Side-chain changes in a minibinder for the bacterial ribonuclease P protein

The target is the protein component of bacterial ribonuclease P: MIPQENRLKHMKDFEILFKEGRFFAGKFITAKVWKIEPEKYPRRKYNADDLKIGFVVSVKVSKSAVKRNRIKRQMREVVRLLLKDGKLKTGFHVSIMAKPGTVGVEYKEIERDIKMVLERAGVVGVD

The starting binder has 87 residues: PSEDERKKERIRESNGQFYFELYADVVYAKGQGKSPAQLRQMVKEAMRDVRAELKRKGLSDSKDFEKMMADLESRLYALVDLILKQN

Computed backbone of the complex, before any changes:
Amino acid sequence: MIPQENRLKHMKDFEILFKEGRFFAGKFITAKVWKIEPEKYPRRKYNADDLKIGFVVSVKVSKSAVKRNRIKRQMREVVRLLLKDGKLKTGFHVSIMAKPGTVGVEYKEIERDIKMVLERAGVVGVD
Amino acid sequence: PSEDERKKERIRESNGQFYFELYADVVYAKGQGKSPAQLRQMVKEAMRDVRAELKRKGLSDSKDFEKMMADLESRLYALVDLILKQN
């Protein structure tokens, strides 16, 4: 379970992330990543030290809710372990989205792909 | 908080989730070659799903419900336009 303080969930935060963030694509997932700039959105009172992540698996990936929930759980587990092990930098809003090719993919492949994408985005590392 | 304020907070959380989900759906549909008109039509379909879900949860009788639906719909159209500009 991702800690509450690390969950991206408000519509306005997604609006800003999708407008400001940089796009990164792996083999199985894509991400939007924004290095938080609190001065651009002073009314949001953003903390430059936050790390907040959101996950989605579209119905276009699979019509099966069971399969979508499994993929989402796998993506969350990858990020949860990275958080637990102190492998993620603070100061980012991140969205992680499964691509259609993710159905039936082993956890290790999803893990490798997420790590690679987050590393390219500058989110993997120590502060 | 009043019962109505609790319902509105539930609606805000649901709207945030729908917003994120539509983003992913539209990005995928654009990558599959859907036209701008087809992408915008997805907003109408999404709004039907949102209203059905909130009605099923007993949230559609909130005092500001229609205002909140209009706001969400406006933001979903803006989201599609954003995606169309981000090649």

The site centres on the target's hydrophobic Met11, Phe14, Phe18, Val56 and Met97, with polar groups supplied by Glu15, Lys19, Ser58 and Lys60. The binder meets it with helices 1 and 3. Every structure and outcome here is computed, and none is measured.

Each variant is compared with the baseline, the best design so far. Residues belong to the binder unless marked as the target's.

Problem: What does p.Tyr19Phe do in helix 1?

Solution: It comes out far behind in the prediction. Tyr19 lies against target Met11, Phe14, Glu15 and Phe18. Phenylalanine keeps the ring but yields no reliable complex, suggesting that the hydroxyl matters, although no hydrogen bond is seen.

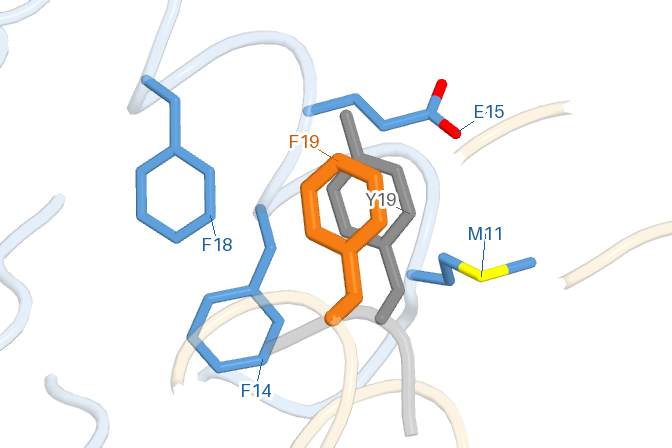
The change p.Tyr19Phe, with the old side chain gray, the new one orange, and target Met11, Phe14, Glu15 and Phe18 blue. In every panel, a dashed line is a polar contact in that particular model; some don't hold up in repeat predictions, and the text doesn't count them.

Problem: How does p.Gly16Val, a turn earlier, fare?

Solution: It is expected to hurt badly. Gly16 only grazes target Lys9, Met11 and Phe14, and with valine the binder's placement becomes uncertain. A branched, wholly nonpolar group may suit this spot poorly.

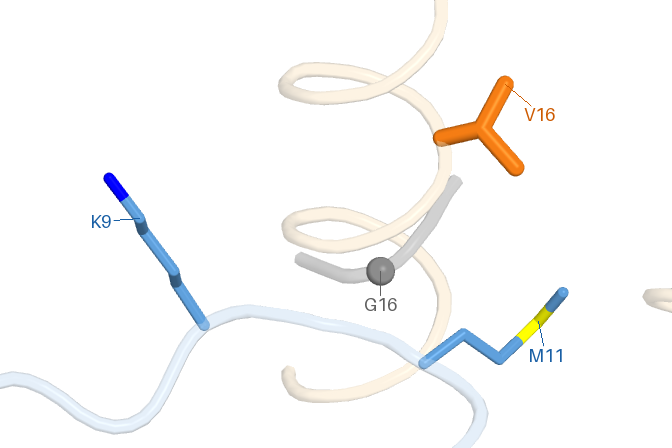
The p.Gly16Val variant laid onto the baseline's pose, beside target Lys9 and Met11.

Problem: What if p.Tyr19Arg trades the ring for a charge?

Solution: The prediction puts it far behind. Tyrosine's packing against the target helix gives way to no dependable arrangement. Arginine could in principle pair with target Glu15, but probably replaces a rigid ring poorly.

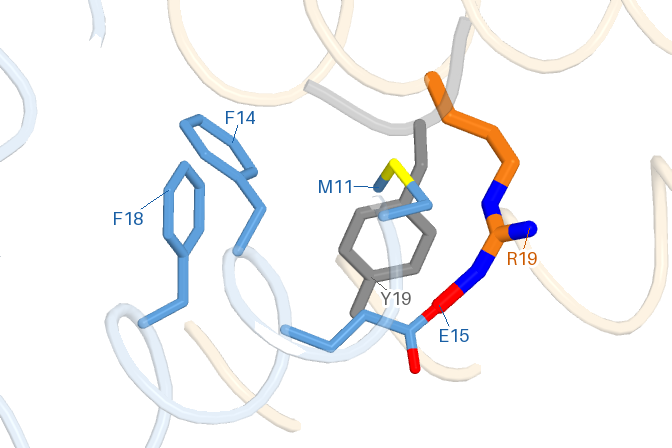
The change p.Tyr19Arg beside target Met11, Phe14, Glu15 and Phe18.

Problem: What comes of adding a hydroxyl in helix 1 with p.Phe20Tyr?

Solution: This variant comes out far ahead in the prediction and becomes the baseline. The ring keeps target Phe14, Phe18 and Val56 while leaving target Gly54, Phe55, Ser95 and Met97, and Glu21 gains contact with target Ser58. A polar tip may seat the ring differently, though the contacts alone do not explain the gain.

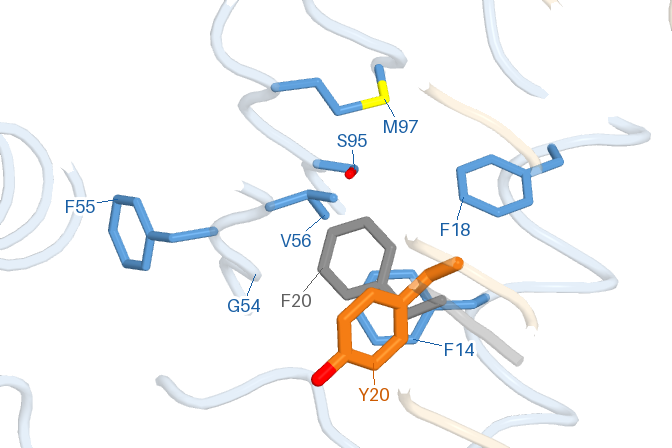
The change p.Phe20Tyr among target Phe14, Phe18, Gly54, Phe55, Val56, Ser95 and Met97.

Problem: How does p.Ala24Leu, further along helix 1, compare?

Solution: It falls far behind in the prediction. Both side chains touch target Met97, but the binder shifts. Glu9 and Glu13 gain salt bridges to target Lys9 and Arg7, while Tyr19 loses target Phe14 and Phe18. The added bulk seems to displace the helix.

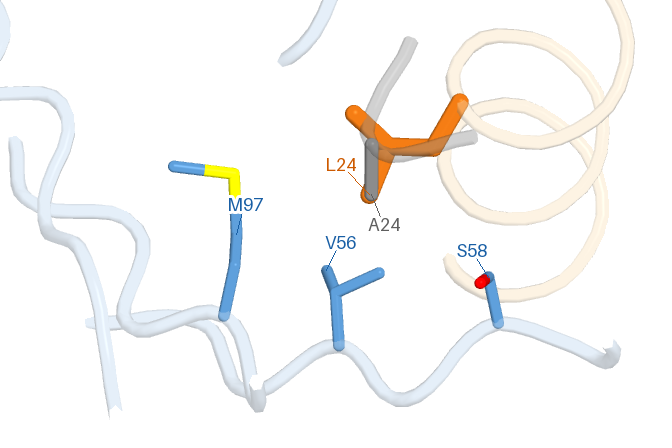
The change p.Ala24Leu near target Val56, Ser58 and Met97.

Problem: What about a larger ring, through p.Tyr19Trp?

Solution: The change is expected to hurt greatly. No convincing complex remains, so the indole may not fit where tyrosine meets target Met11, Phe14, Glu15 and Phe18.

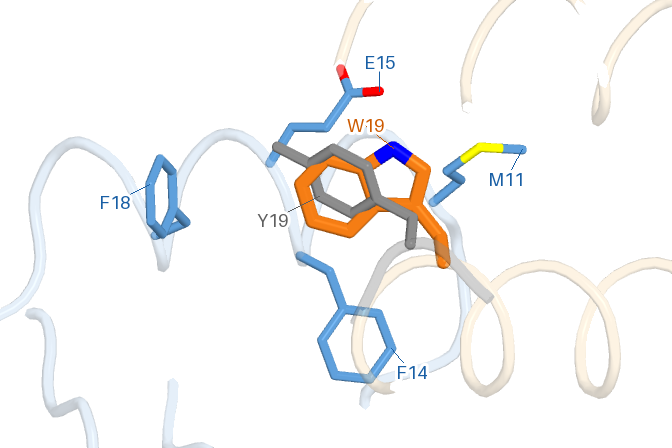
The change p.Tyr19Trp beside target Met11, Phe14, Glu15 and Phe18.

Problem: How does p.Tyr19Phe fare with Tyr20 in place?

Solution: Again it comes out far behind in the prediction. Tyr19's contacts give way to an uncertain placement, so the neighbouring hydroxyl apparently cannot substitute for its own.

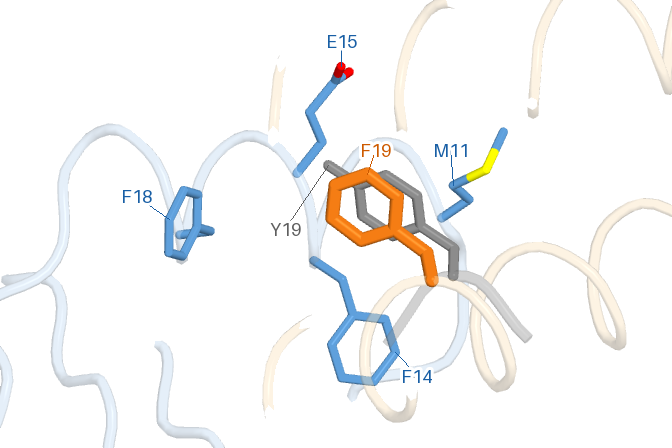
The change p.Tyr19Phe with target Met11, Phe14, Glu15 and Phe18.

Problem: What happens when p.Glu21Arg reverses a charge in helix 1?

Solution: The reversal is expected to hurt considerably. Arginine retains glutamate's contacts with target Val56 and Ser58 but sits near target Arg68, which probably repels it. Some packing is gained elsewhere, while Tyr23 loses target Lys32 and Val27 loses target Phe23.

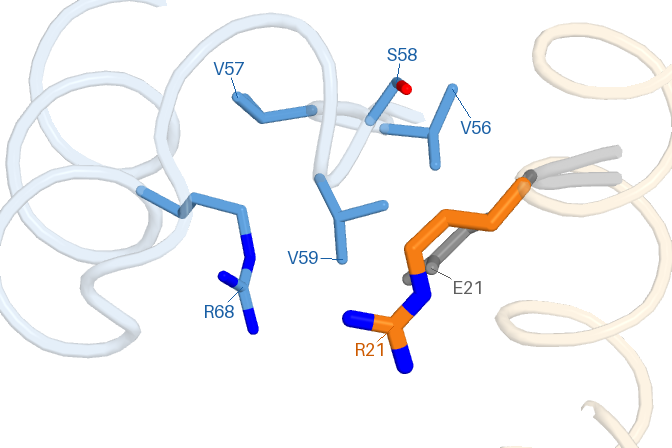
The change p.Glu21Arg near target Val56, Ser58 and Arg68.

Problem: What does p.Leu79Lys do in helix 3?

Solution: It lands far behind in the prediction. Leu79 just brushes target Phe18, and lysine leaves the binder without a trustworthy position. A charge beside this hydrophobic patch may be costly.

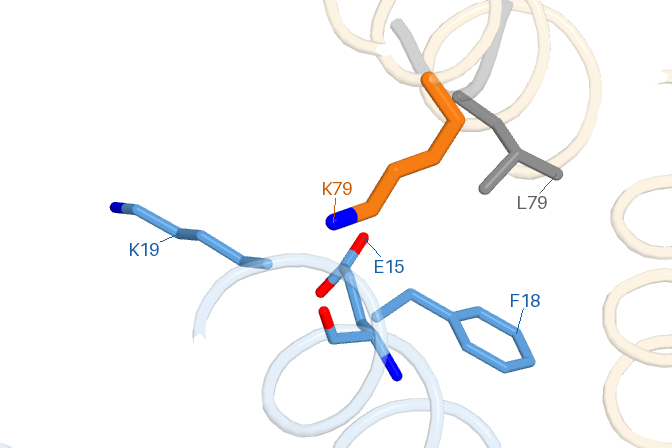
The p.Leu79Lys variant laid onto the baseline's pose, near target Glu15, Phe18 and Lys19.

Problem: What if p.Asp25Met removes a charge from helix 1?

Solution: This is expected to hurt severely. Asp25 hydrogen-bonds to target Ser58 and rests against target Lys60. Methionine gives no reliable complex, plausibly because it cannot replace the carboxylate in that polar setting.

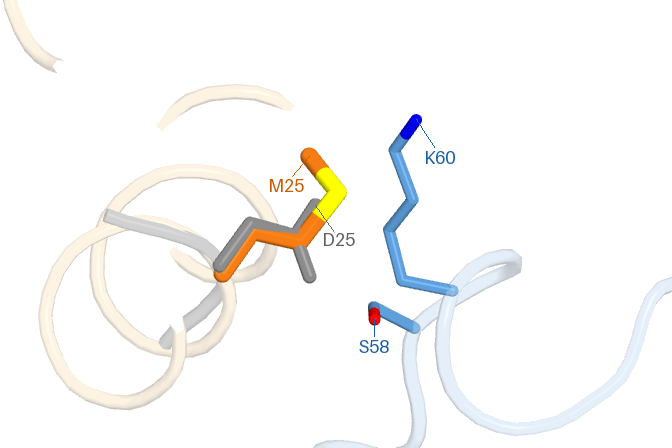
The change p.Asp25Met beside target Ser58 and Lys60.

Problem: How does the aliphatic change p.Tyr19Leu compare?

Solution: The prediction leaves it far behind. Tyrosine spans target Met11, Phe14, Glu15 and Phe18, whereas leucine produces no settled arrangement. Hydrophobicity alone appears insufficient.

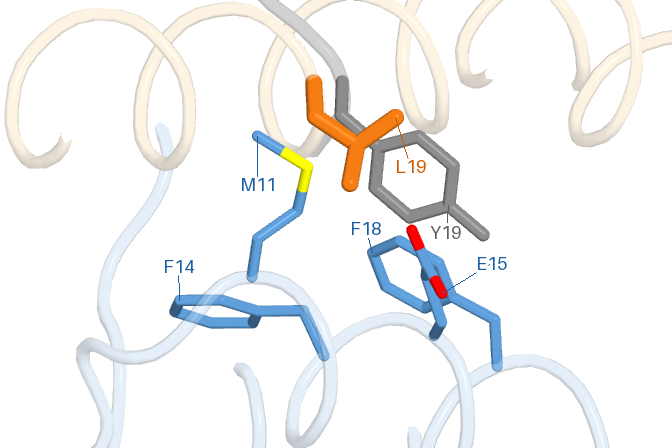
The change p.Tyr19Leu beside target Met11, Phe14, Glu15 and Phe18.

Problem: What about a polar amide, through p.Ala24Asn?

Solution: It is expected to hurt a great deal. Alanine sits against target Met97, and with asparagine the docking is uncertain. Crowding could explain this, as with leucine, perhaps compounded by burying an amide.

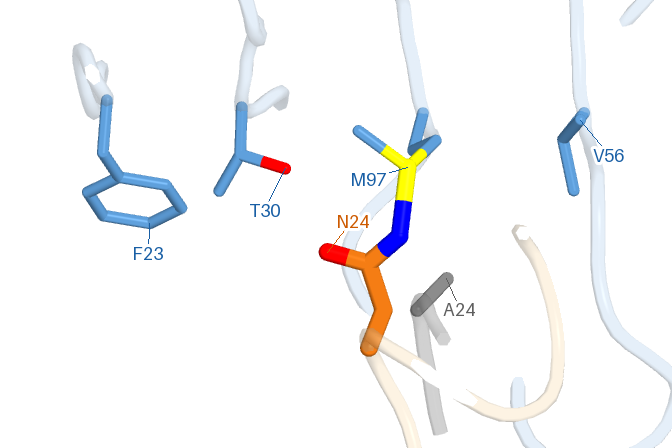
The change p.Ala24Asn near target Phe23, Thr30, Val56 and Met97.

Problem: What does p.Leu76Met do in helix 3?

Solution: It comes out ahead in the prediction and joins Tyr20 in the baseline. Neither side chain consistently touches the target. Leu79 now packs against target Phe18, while Tyr19 loses target Phe14, so flexible methionine may act indirectly by adjusting how the helices sit.

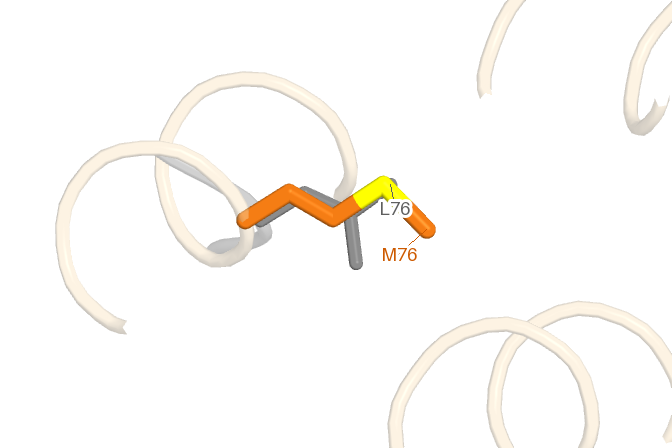
The change p.Leu76Met, with no target residue close enough to draw.

Problem: What follows from shortening a side chain with p.Glu21Ala?

Solution: The variant comes out far behind in the prediction. Alanine keeps target Ser58 but loses target Val56. Tyr20 leaves target Phe18, meeting target Met11 and hydrogen-bonding to the backbone of target Lys9. Glutamate's reach or charge may help orient the helix.

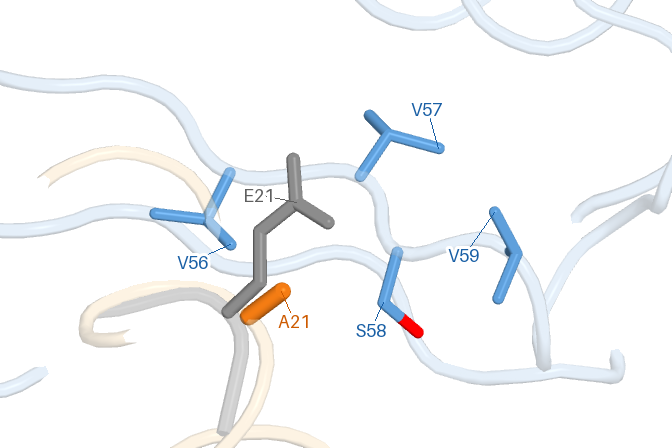
The change p.Glu21Ala near target Val56, Val57, Ser58 and Val59.

Problem: How does a flexible chain fare in p.Ala24Met?

Solution: It is expected to hurt badly. Alanine's contact with target Met97 gives way to an unreliable complex, suggesting that flexibility does not offset the extra size.

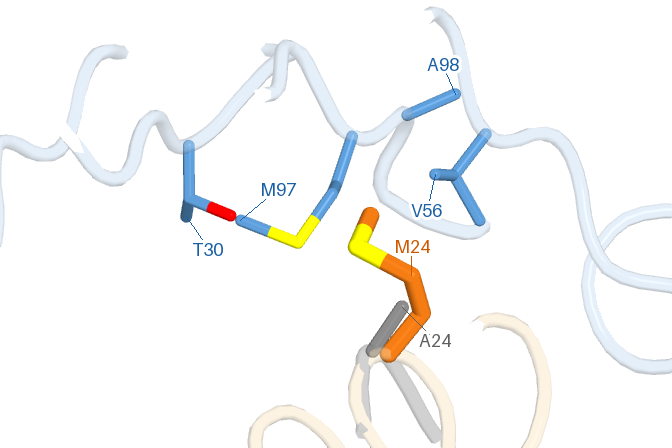
The p.Ala24Met variant laid onto the baseline's pose, near target Thr30, Val56, Met97 and Ala98.

Problem: What about a compact branch, through p.Ala24Val?

Solution: This too falls far behind in the prediction. The binder has no well-defined placement, so the space alanine occupies beside target Met97 may be too tight even for valine.

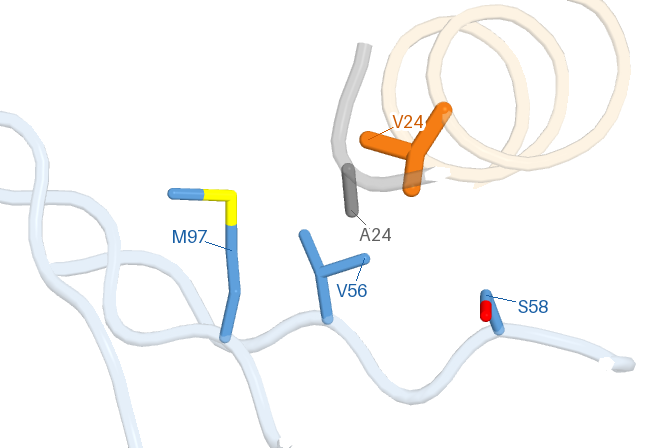
The change p.Ala24Val near target Val56, Ser58 and Met97.

Problem: What does p.Gly16Thr do in helix 1?

Solution: It is expected to help and is carried into the baseline. Where glycine only skimmed target Met11, threonine packs against target Met11 and Phe14, and Tyr19 regains target Phe14. Valine is similarly shaped, so the hydroxyl may make the difference, but valine was tried before Tyr20 and Met76 were present.

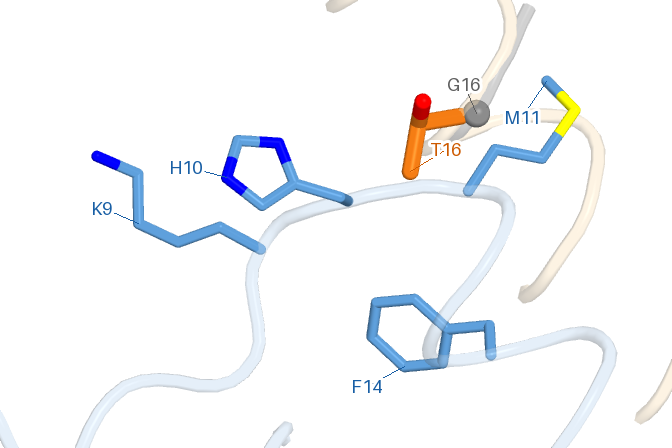
The change p.Gly16Thr beside target Lys9, His10, Met11 and Phe14.

Problem: What if p.Leu79Phe adds a ring to helix 3?

Solution: The prediction puts it far behind. Leucine rests on target Phe18, and phenylalanine yields no dependable complex. Aromatic rings can stack, but this one may lack room.

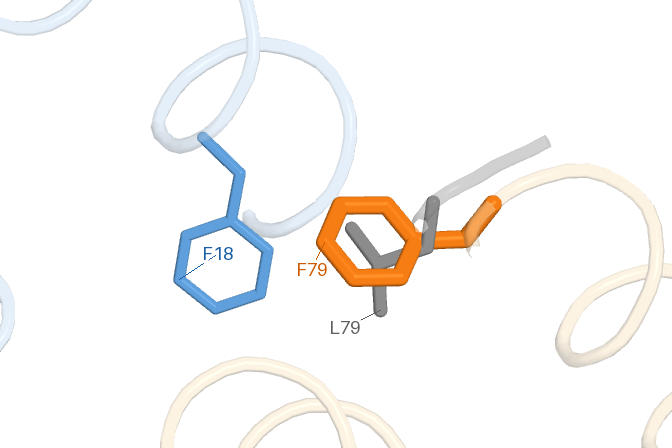
The change p.Leu79Phe beside target Phe18.

Problem: How does a small polar side chain fare in p.Glu21Ser?

Solution: It comes out behind in the prediction. Glutamate packs against target Ser58, whereas serine scarcely reaches target Val56 or Ser58. Tyr20 gains a hydrogen bond to the backbone of target Phe55 and Leu72 meets target Met11, apparently without making up for the lost reach or charge.

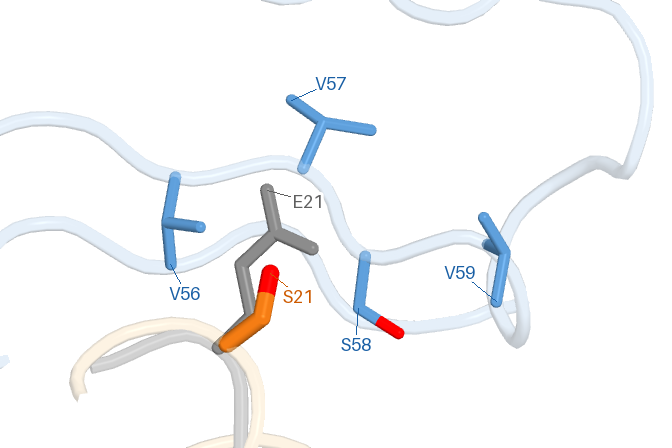
The change p.Glu21Ser near target Val56, Val57, Ser58 and Val59.

The best design combines p.Gly16Thr, p.Phe20Tyr and p.Leu76Met, has a confidently modelled interface, and comes out far ahead of the start in the prediction: PSEDERKKERIRESNTQFYYELYADVVYAKGQGKSPAQLRQMVKEAMRDVRAELKRKGLSDSKDFEKMMADLESRMYALVDLILKQN

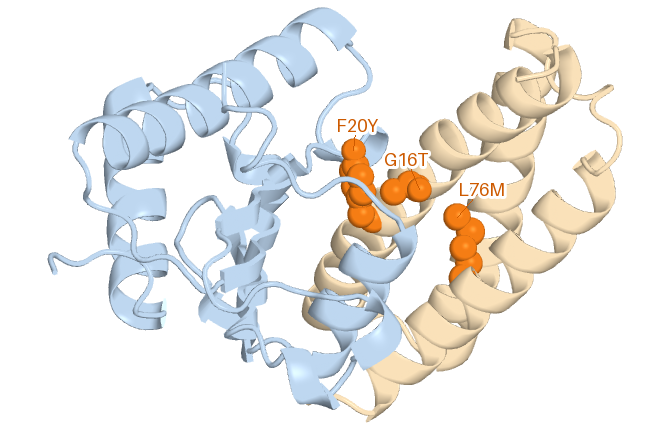
The final complex, with the target pale blue, the binder pale orange, and the side chains that differ from the start as orange spheres.

Against this target, the predictions favor tyrosines at binder positions 19 and 20, covering target Phe14 and Phe18, with Thr16 alongside target Met11. Further along helix 1, they favor a small alanine at 24 against target Met97, and acidic Glu21 and Asp25 by target Ser58. In helix 3, they prefer leucine at 79 against target Phe18 and methionine at 76, outside direct contact. Tyr23, Val27, Tyr28 and Leu82 add packing, Arg75 forms a salt bridge with target Glu15, and Gln86 hydrogen-bonds to the target backbone, though none of these was varied.

The predictions disfavor replacing Tyr19, even with another aromatic, enlarging Ala24, removing either acid, or putting lysine or phenylalanine at 79. Valine at 16 is also expected to hurt, at least in the starting design.